Designing a nanobody against a Pseudomonas I78 family peptidase inhibitor

A tyrosine on one of the target's strands is the landmark of this site, offering a binder both a ring to lean on and a hydrogen-bonding partner. It belongs to a peptidase inhibitor I78 family protein from Pseudomonas, and the binder is a nanobody. All the structures and binding outcomes here are computed, not measured.

Target sequence: MQSRLLLTATLLALLAGCASQPAERPGAQACNATRLAHLVGRMPDEATLEKARQQANAERVRVVAPGMVVTLEYDAQRLTLYTDEQGRIKLISCG

Starting nanobody: EVQLQASGGGFVQPGGSLRLSCAASGSLDLYVGVGWFRQAPGKEREFVSAIHLYIPGSSYYADSVKGRFTISRDNSKNTVYLQMNSLRAEDTATYYCAPANDGDLRGKPDYWGQGTQVTVSS

Predicted starting complex, target first:
Amino acid sequence: MQSRLLLTATLLALLAGCASQPAERPGAQACNATRLAHLVGRMPDEATLEKARQQANAERVRVVAPGMVVTLEYDAQRLTLYTDEQGRIKLISCG
Amino acid sequence: EVQLQASGGGFVQPGGSLRLSCAASGSLDLYVGVGWFRQAPGKEREFVSAIHLYIPGSSYYADSVKGRFTISRDNSKNTVYLQMNSLRAEDTATYYCAPANDGDLRGKPDYWGQGTQVTVSS
Repeated sequence: MQSRLLLTATLLALLAGCASQPAERPGAQACNATRLAHLVGRMPDEATLEKARQQANAERVRVVAPGMVVTLEYDAQRLTLYTDEQGRIKLISCG
Repeated sequence: EVQLQASGGGFVQPGGSLRLSCAASGSLDLYVGVGWFRQAPGKEREFVSAIHLYIPGSSYYADSVKGRFTISRDNSKNTVYLQMNSLRAEDTATYYCAPANDGDLRGKPDYWGQGTQVTVSS
């Protein structure tokens, strides 16, 4: 009985230490890009995109470059970063 | 701050055509799109058409105007156009253009600006 409890406690501690799941919010909040204006002019590298997605409370993020063919549907949970022809962030919006 | 000014309205017979212009006072780079809306007397303002400024070939139309109206942009003039063909009496309204701040190009804008009157009558 004691050895089973020790093994269980050890497994739970290891799993808890390795858990990296992002916090799920009860009920989705709307995407909000108003705090991201400081990113305009920067390159949209992977770390910047993930931070921007989190700061905007978005579930998804995409980059749209000039001439890129993308879907036109509105997605209230998606952050979109539009770039200029040099690849710098030009406009940030939800949808 | 960019101001949008609608113009080009007038009187036209049913089946006729008009082209409306939406001229920006400055750069449209701060906006996702430009939309056209209209309001007939005694009715609520309704969506007509919109163009996405960042995705080429992306335009949106209300069902009532599809196939008759065409939205376009002239980048050198910083102007958006609404070509209205096969006009009907039901198209009589004040037409407004407005910028869109997010990807919901059909949504009501914060600012309307001055409108231009279109009257379709025999």

That tyrosine is target Y82. In the starting model, the nanobody's CDR2 meets it with H52 and Y54, and reaches the target loop carrying G67, V70 and L72 with I55, P56 and S58. Framework Y60 hydrogen-bonds to the backbone of target L72. CDR1 contacts target K90, while CDR3 meets target Y74 and C94. Each mutant is compared with the baseline, the best design so far, which at first is the starting nanobody.

The first mutant, G103S in CDR3, ranks far worse. Binder G103 makes a backbone-to-backbone hydrogen bond with target C94, and with serine there the nanobody cannot be placed reliably. Glycine may allow a close approach or a backbone conformation that a side chain obstructs.

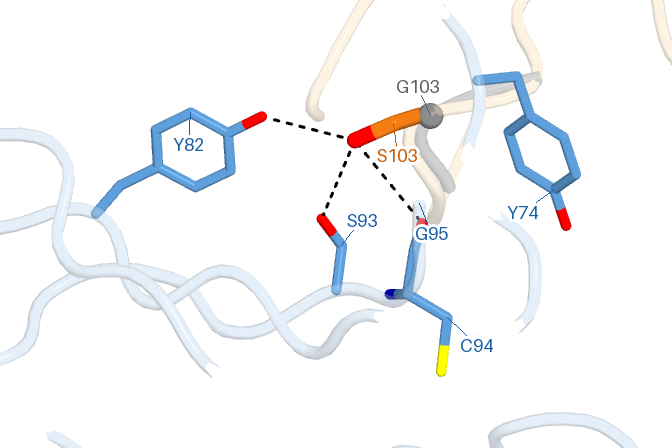
G103S near target Y74, Y82, S93, C94 and G95, with the old residue in gray, the new one in orange and the target in blue. Throughout, dashed lines are the polar contacts of just the one model drawn; the text goes by what most predictions agree on, which may be fewer bonds.

D29V, in CDR1, is expected to reduce affinity sharply. The aspartate lies against target K90 and forms a salt bridge with it. Valine has no charge to offer the lysine, which may be why the mutant has no well-defined binding mode.

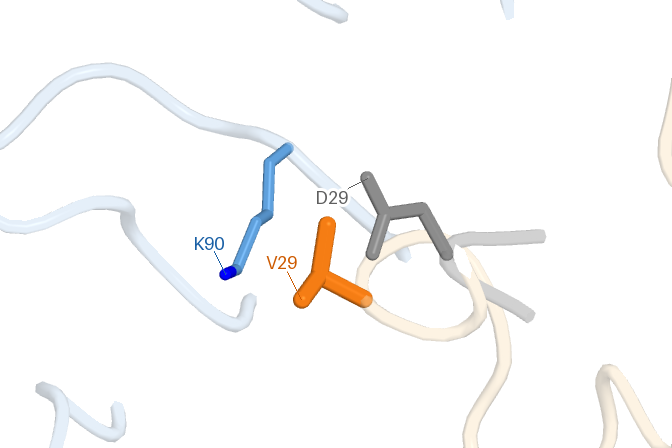
D29V beside target K90.

With H52I in CDR2, predicted affinity is much lower. The histidine both rests against target Y82 and hydrogen-bonds to it. Isoleucine replaces a flat, polar ring with a branched hydrocarbon, so the loss could reflect shape, hydrogen bonding or both; the mutant complex is too uncertain to tell.

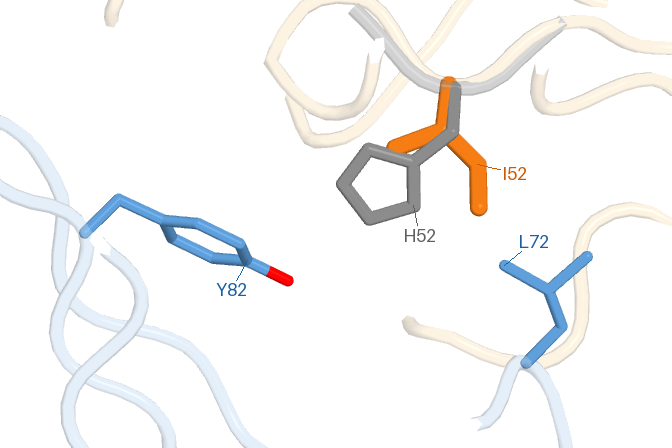
H52I laid onto the baseline pose, with target L72 and Y82.

The CDR1 substitution V32I underperforms in silico. The valine only grazes target Y82, L91 and S93, yet lengthening it by a carbon leaves the nanobody without a convincing placement. A loose contact need not mean there is usable room.

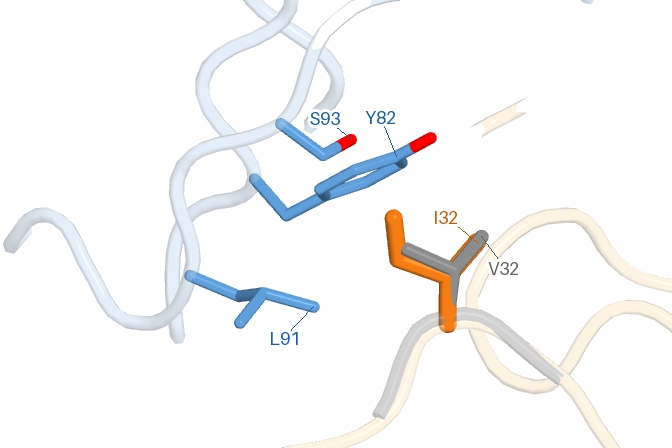
V32I superimposed on the baseline pose, near target Y82, L91 and S93.

D104W, in CDR3, ranks far worse. The aspartate sits against target Y74. Tryptophan could in principle stack on that ring, but no dependable complex emerges, perhaps because the indole is too bulky so close to the backbone contact at binder G103.

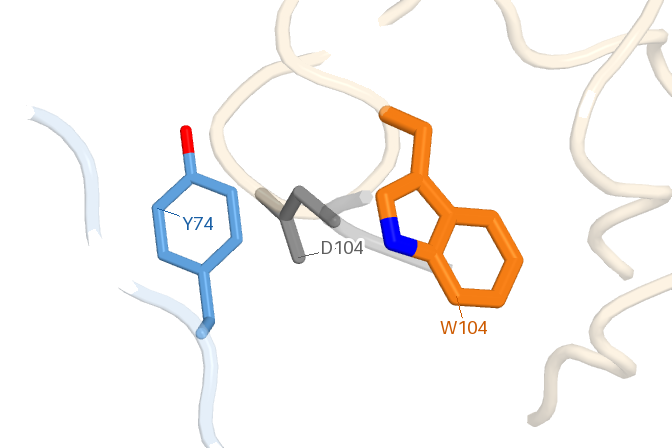
D104W beside target Y74.

With G103T, the modelled interface deteriorates badly. The docking becomes uncertain, so the glycine's hydrogen bond to target C94 can no longer be assumed. Threonine branches right next to the backbone and probably meets the same difficulty as serine.

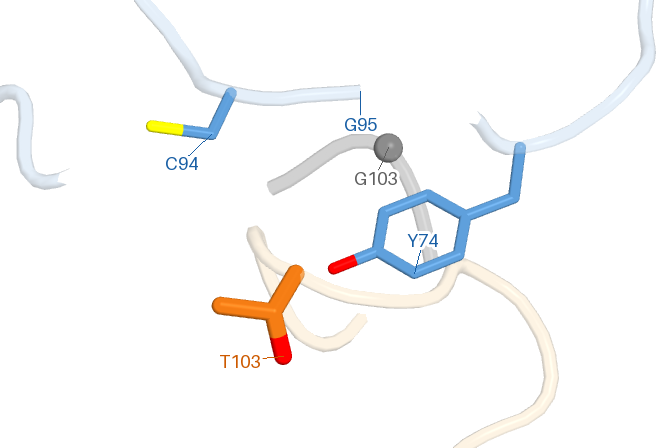
G103T laid onto the baseline pose, with target Y74, C94 and G95.

D104E lowers predicted affinity. Glutamate keeps the charge and adds a methylene, but where aspartate settled against target Y74 there is now no trustworthy arrangement. This suggests that side-chain length matters here, and that negative charge alone is not enough.

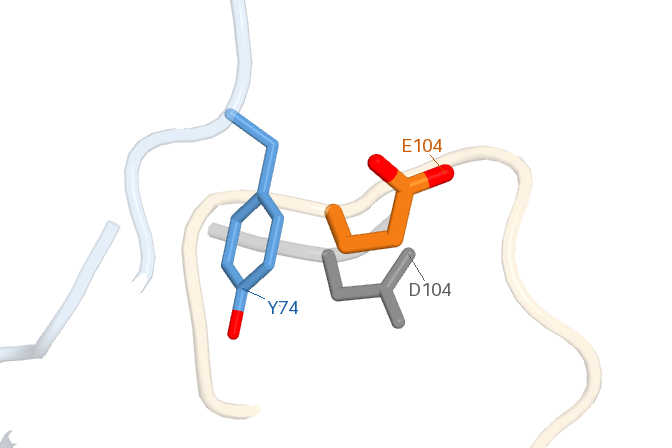
D104E next to target Y74.

Combining D29E, Y54G and G103S gives a mutant that ranks far worse. It lengthens the partner of target K90, removes the ring that covered target Y82 and L91, and adds a side chain opposite target C94. Its pose is unresolved. G103S was damaging alone and could account for the result, so the other substitutions cannot be judged.

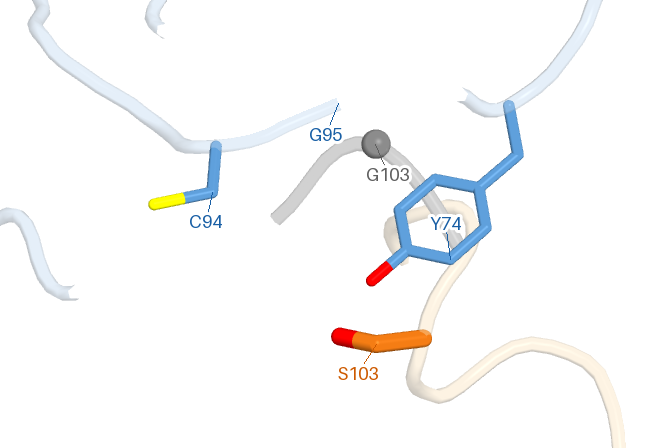
G103S from the combined mutant, laid onto the baseline pose near target Y74, C94 and G95.

V32I, Y54V and D104R together underperform heavily in silico. Valine offers target Y82 and L91 less surface than tyrosine did, arginine puts a long cation where aspartate met target Y74, and V32I has already fared poorly alone. With no reliable structure, the blame cannot be divided among them.

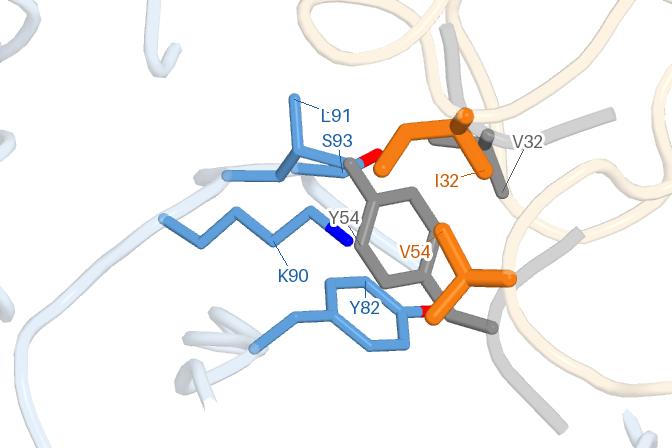
Y54V and V32I with target Y82, K90, L91 and S93.

V32D is expected to reduce affinity greatly. The valine's light contacts with target Y82, L91 and S93 give way to an ill-defined complex. A carboxylate is costly to strip of water, and these partly hydrophobic surroundings probably offer little in return.

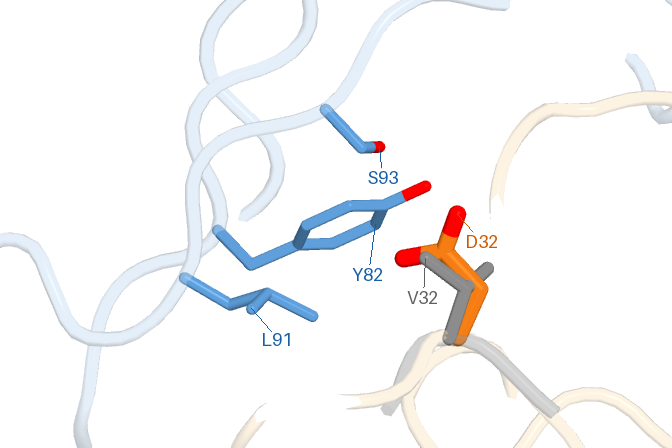
V32D superimposed on the baseline pose, with target Y82, L91 and S93.

G103A ranks far worse, leaving the starting design as the baseline. Even a methyl group on the residue that bonds to target C94 is enough to unsettle the predicted complex. Taken with serine and threonine, this points to a need for glycine itself.

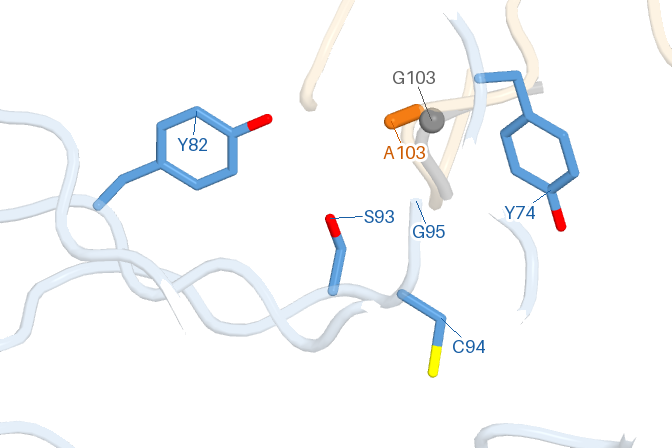
G103A among target Y74, Y82, S93, C94 and G95.

Y54W, in CDR2, is expected to enhance affinity greatly and becomes the baseline. The tyrosine lay against target Y82 and L91; tryptophan keeps both contacts and also reaches target K90. The broader indole plausibly covers this strand surface more fully, and a lysine's long aliphatic stem is a good partner for an aromatic face.

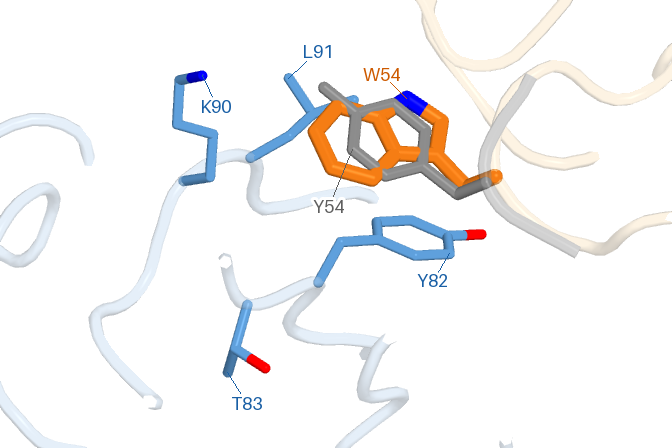
Y54W with target Y82, T83, K90 and L91.

On the W54 baseline, L30K in CDR1 gives much lower predicted affinity and is set aside. Leucine and lysine both just brush target L91, so the contacts do not explain the drop.

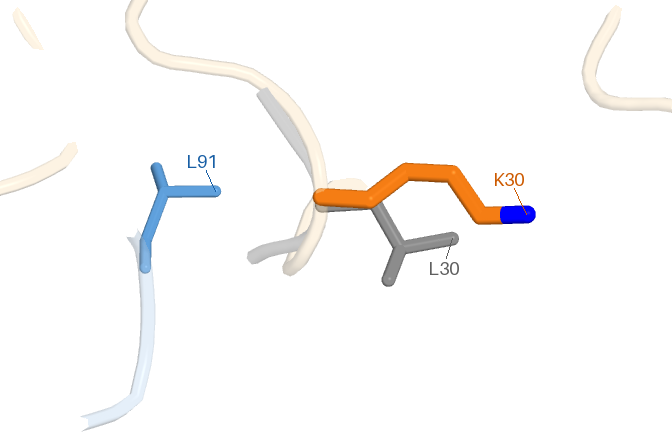
L30K near target L91.

N101R, in CDR3, ranks about the same, and the baseline stands. Asparagine only skims target S93, and arginine does no more. The added length and charge appear to find no partner.

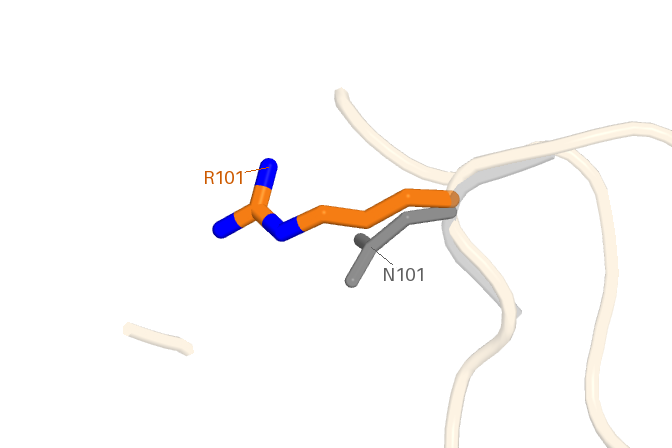
N101R, with no target residue close enough to be drawn.

With S58G in CDR2, the modelled interface improves, and the substitution joins W54 in the baseline. Serine rested against target L72, whereas glycine hardly reaches it, so the gain comes with less direct contact. Glycine may let CDR2 sit more comfortably against the target loop, though the contacts alone do not establish that.

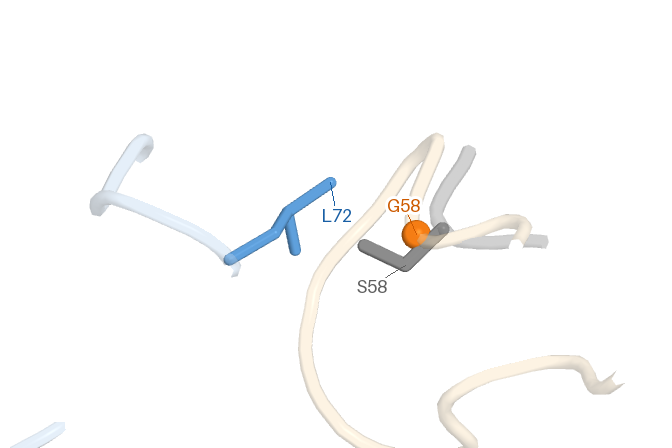
S58G beside target L72.

D104N leaves predicted affinity essentially unchanged and is not adopted. Asparagine lies against target Y74 as aspartate did. The two are nearly the same size, which suggests that this contact depends more on compact shape than on charge.

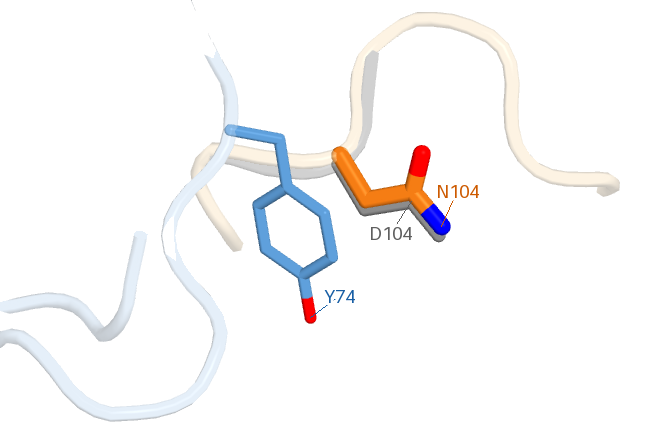
D104N beside target Y74.

V32I, now made alongside W54 and G58, ranks worse. In this baseline the valine contacts target Y82, and isoleucine extends that to target L91 and S93. Meanwhile, binder D29 loses both its packing and its salt bridge with target K90. The extra bulk may shift CDR1, gaining local contact at a neighbour's expense, and valine stays.

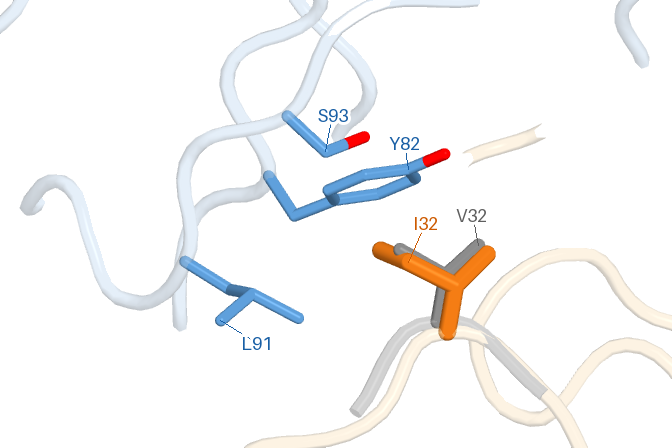
V32I with target Y82, L91 and S93.

The mutant combining L30K, N101R and D104N outperforms the baseline in silico, and all three substitutions are carried forward. Binder K30 and R101 remain at the fringe of target L91 and S93 respectively, N104 keeps the contact with target Y74, and binder D29 no longer lies against target K90. None of this explains the gain. Singly, two were neutral and L30K was strongly unfavourable, although L30K and N101R were tested before S58G entered. The credit can go only to the combination on this background.

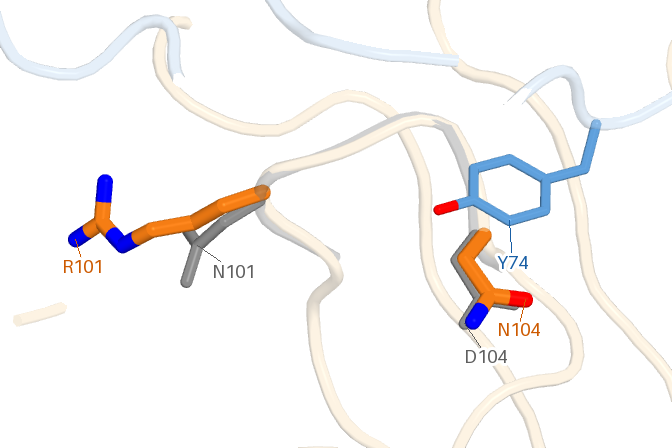
D104N and N101R, with target Y74.

With I55H in CDR2, the modelled interface deteriorates severely, and isoleucine is retained. Histidine still contacts target V70 and L72, but binder V32 loses its contact with target Y82, as does binder P56 with target G67. A polar ring probably suits this aliphatic patch poorly, and accommodating it may disturb the seating of the nanobody elsewhere.

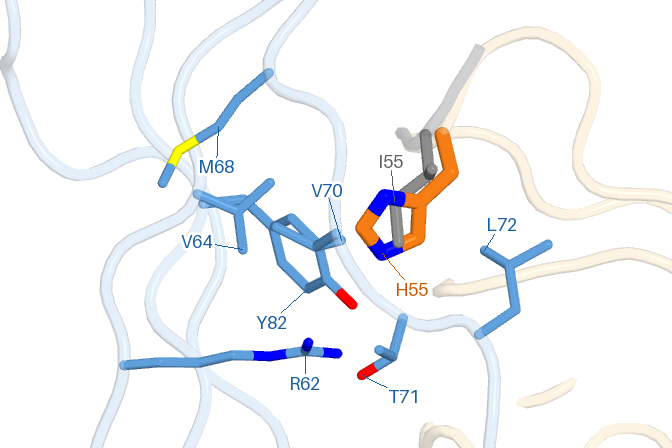
I55H among target R62, V64, M68, V70, T71, L72 and Y82.

The best design overall carries L30K, Y54W, S58G, N101R and D104N. It ranks far better than the start, and its interface is predicted with confidence.

Final nanobody: EVQLQASGGGFVQPGGSLRLSCAASGSLDKYVGVGWFRQAPGKEREFVSAIHLWIPGGSYYADSVKGRFTISRDNSKNTVYLQMNSLRAEDTATYYCAPARDGNLRGKPDYWGQGTQVTVSS

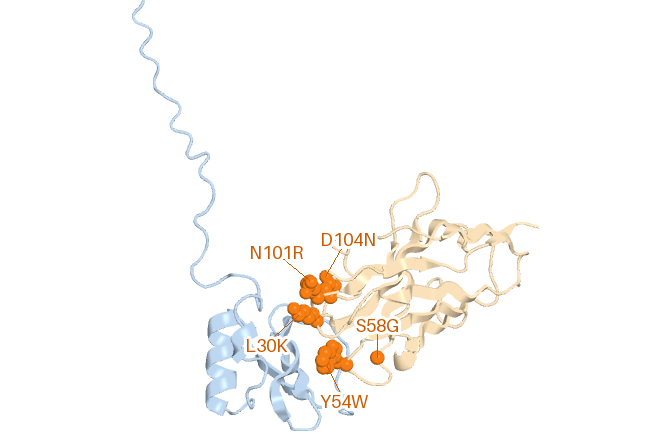
The whole final complex, with the target in pale blue, the nanobody in pale orange and the side chains that differ from the start as orange spheres.

The predictions favor a binder that covers the strand surface around target Y82 with rings. Histidine at binder position 52 supplies packing and a hydrogen bond, while tryptophan at 54, the only single substitution to give a large gain, spans target Y82, K90 and L91. Beside them, binder position 32 does better with valine than with the larger isoleucine or the charged aspartate.

Along the target loop, the favored arrangement has aliphatic I55 against target V70 and L72, with glycine preferred to serine at binder position 58. Binder P56 on target G67 and binder Y60 on target L72 complete that surface, though neither was varied. In CDR3, the predictions favor glycine at 103 for the backbone hydrogen bond to target C94, and a short aspartate or asparagine at 104 against target Y74.

The edges are less clear. Binder D29 is worth keeping given how valine fared, although it is not among the final design's main contacts, and K30 and R101 are supported only together with N104. The things to avoid in the binder are a side chain at 103, extra length at 32 or 104, an acid at 32, an aliphatic replacement for H52, and a polar ring in place of I55.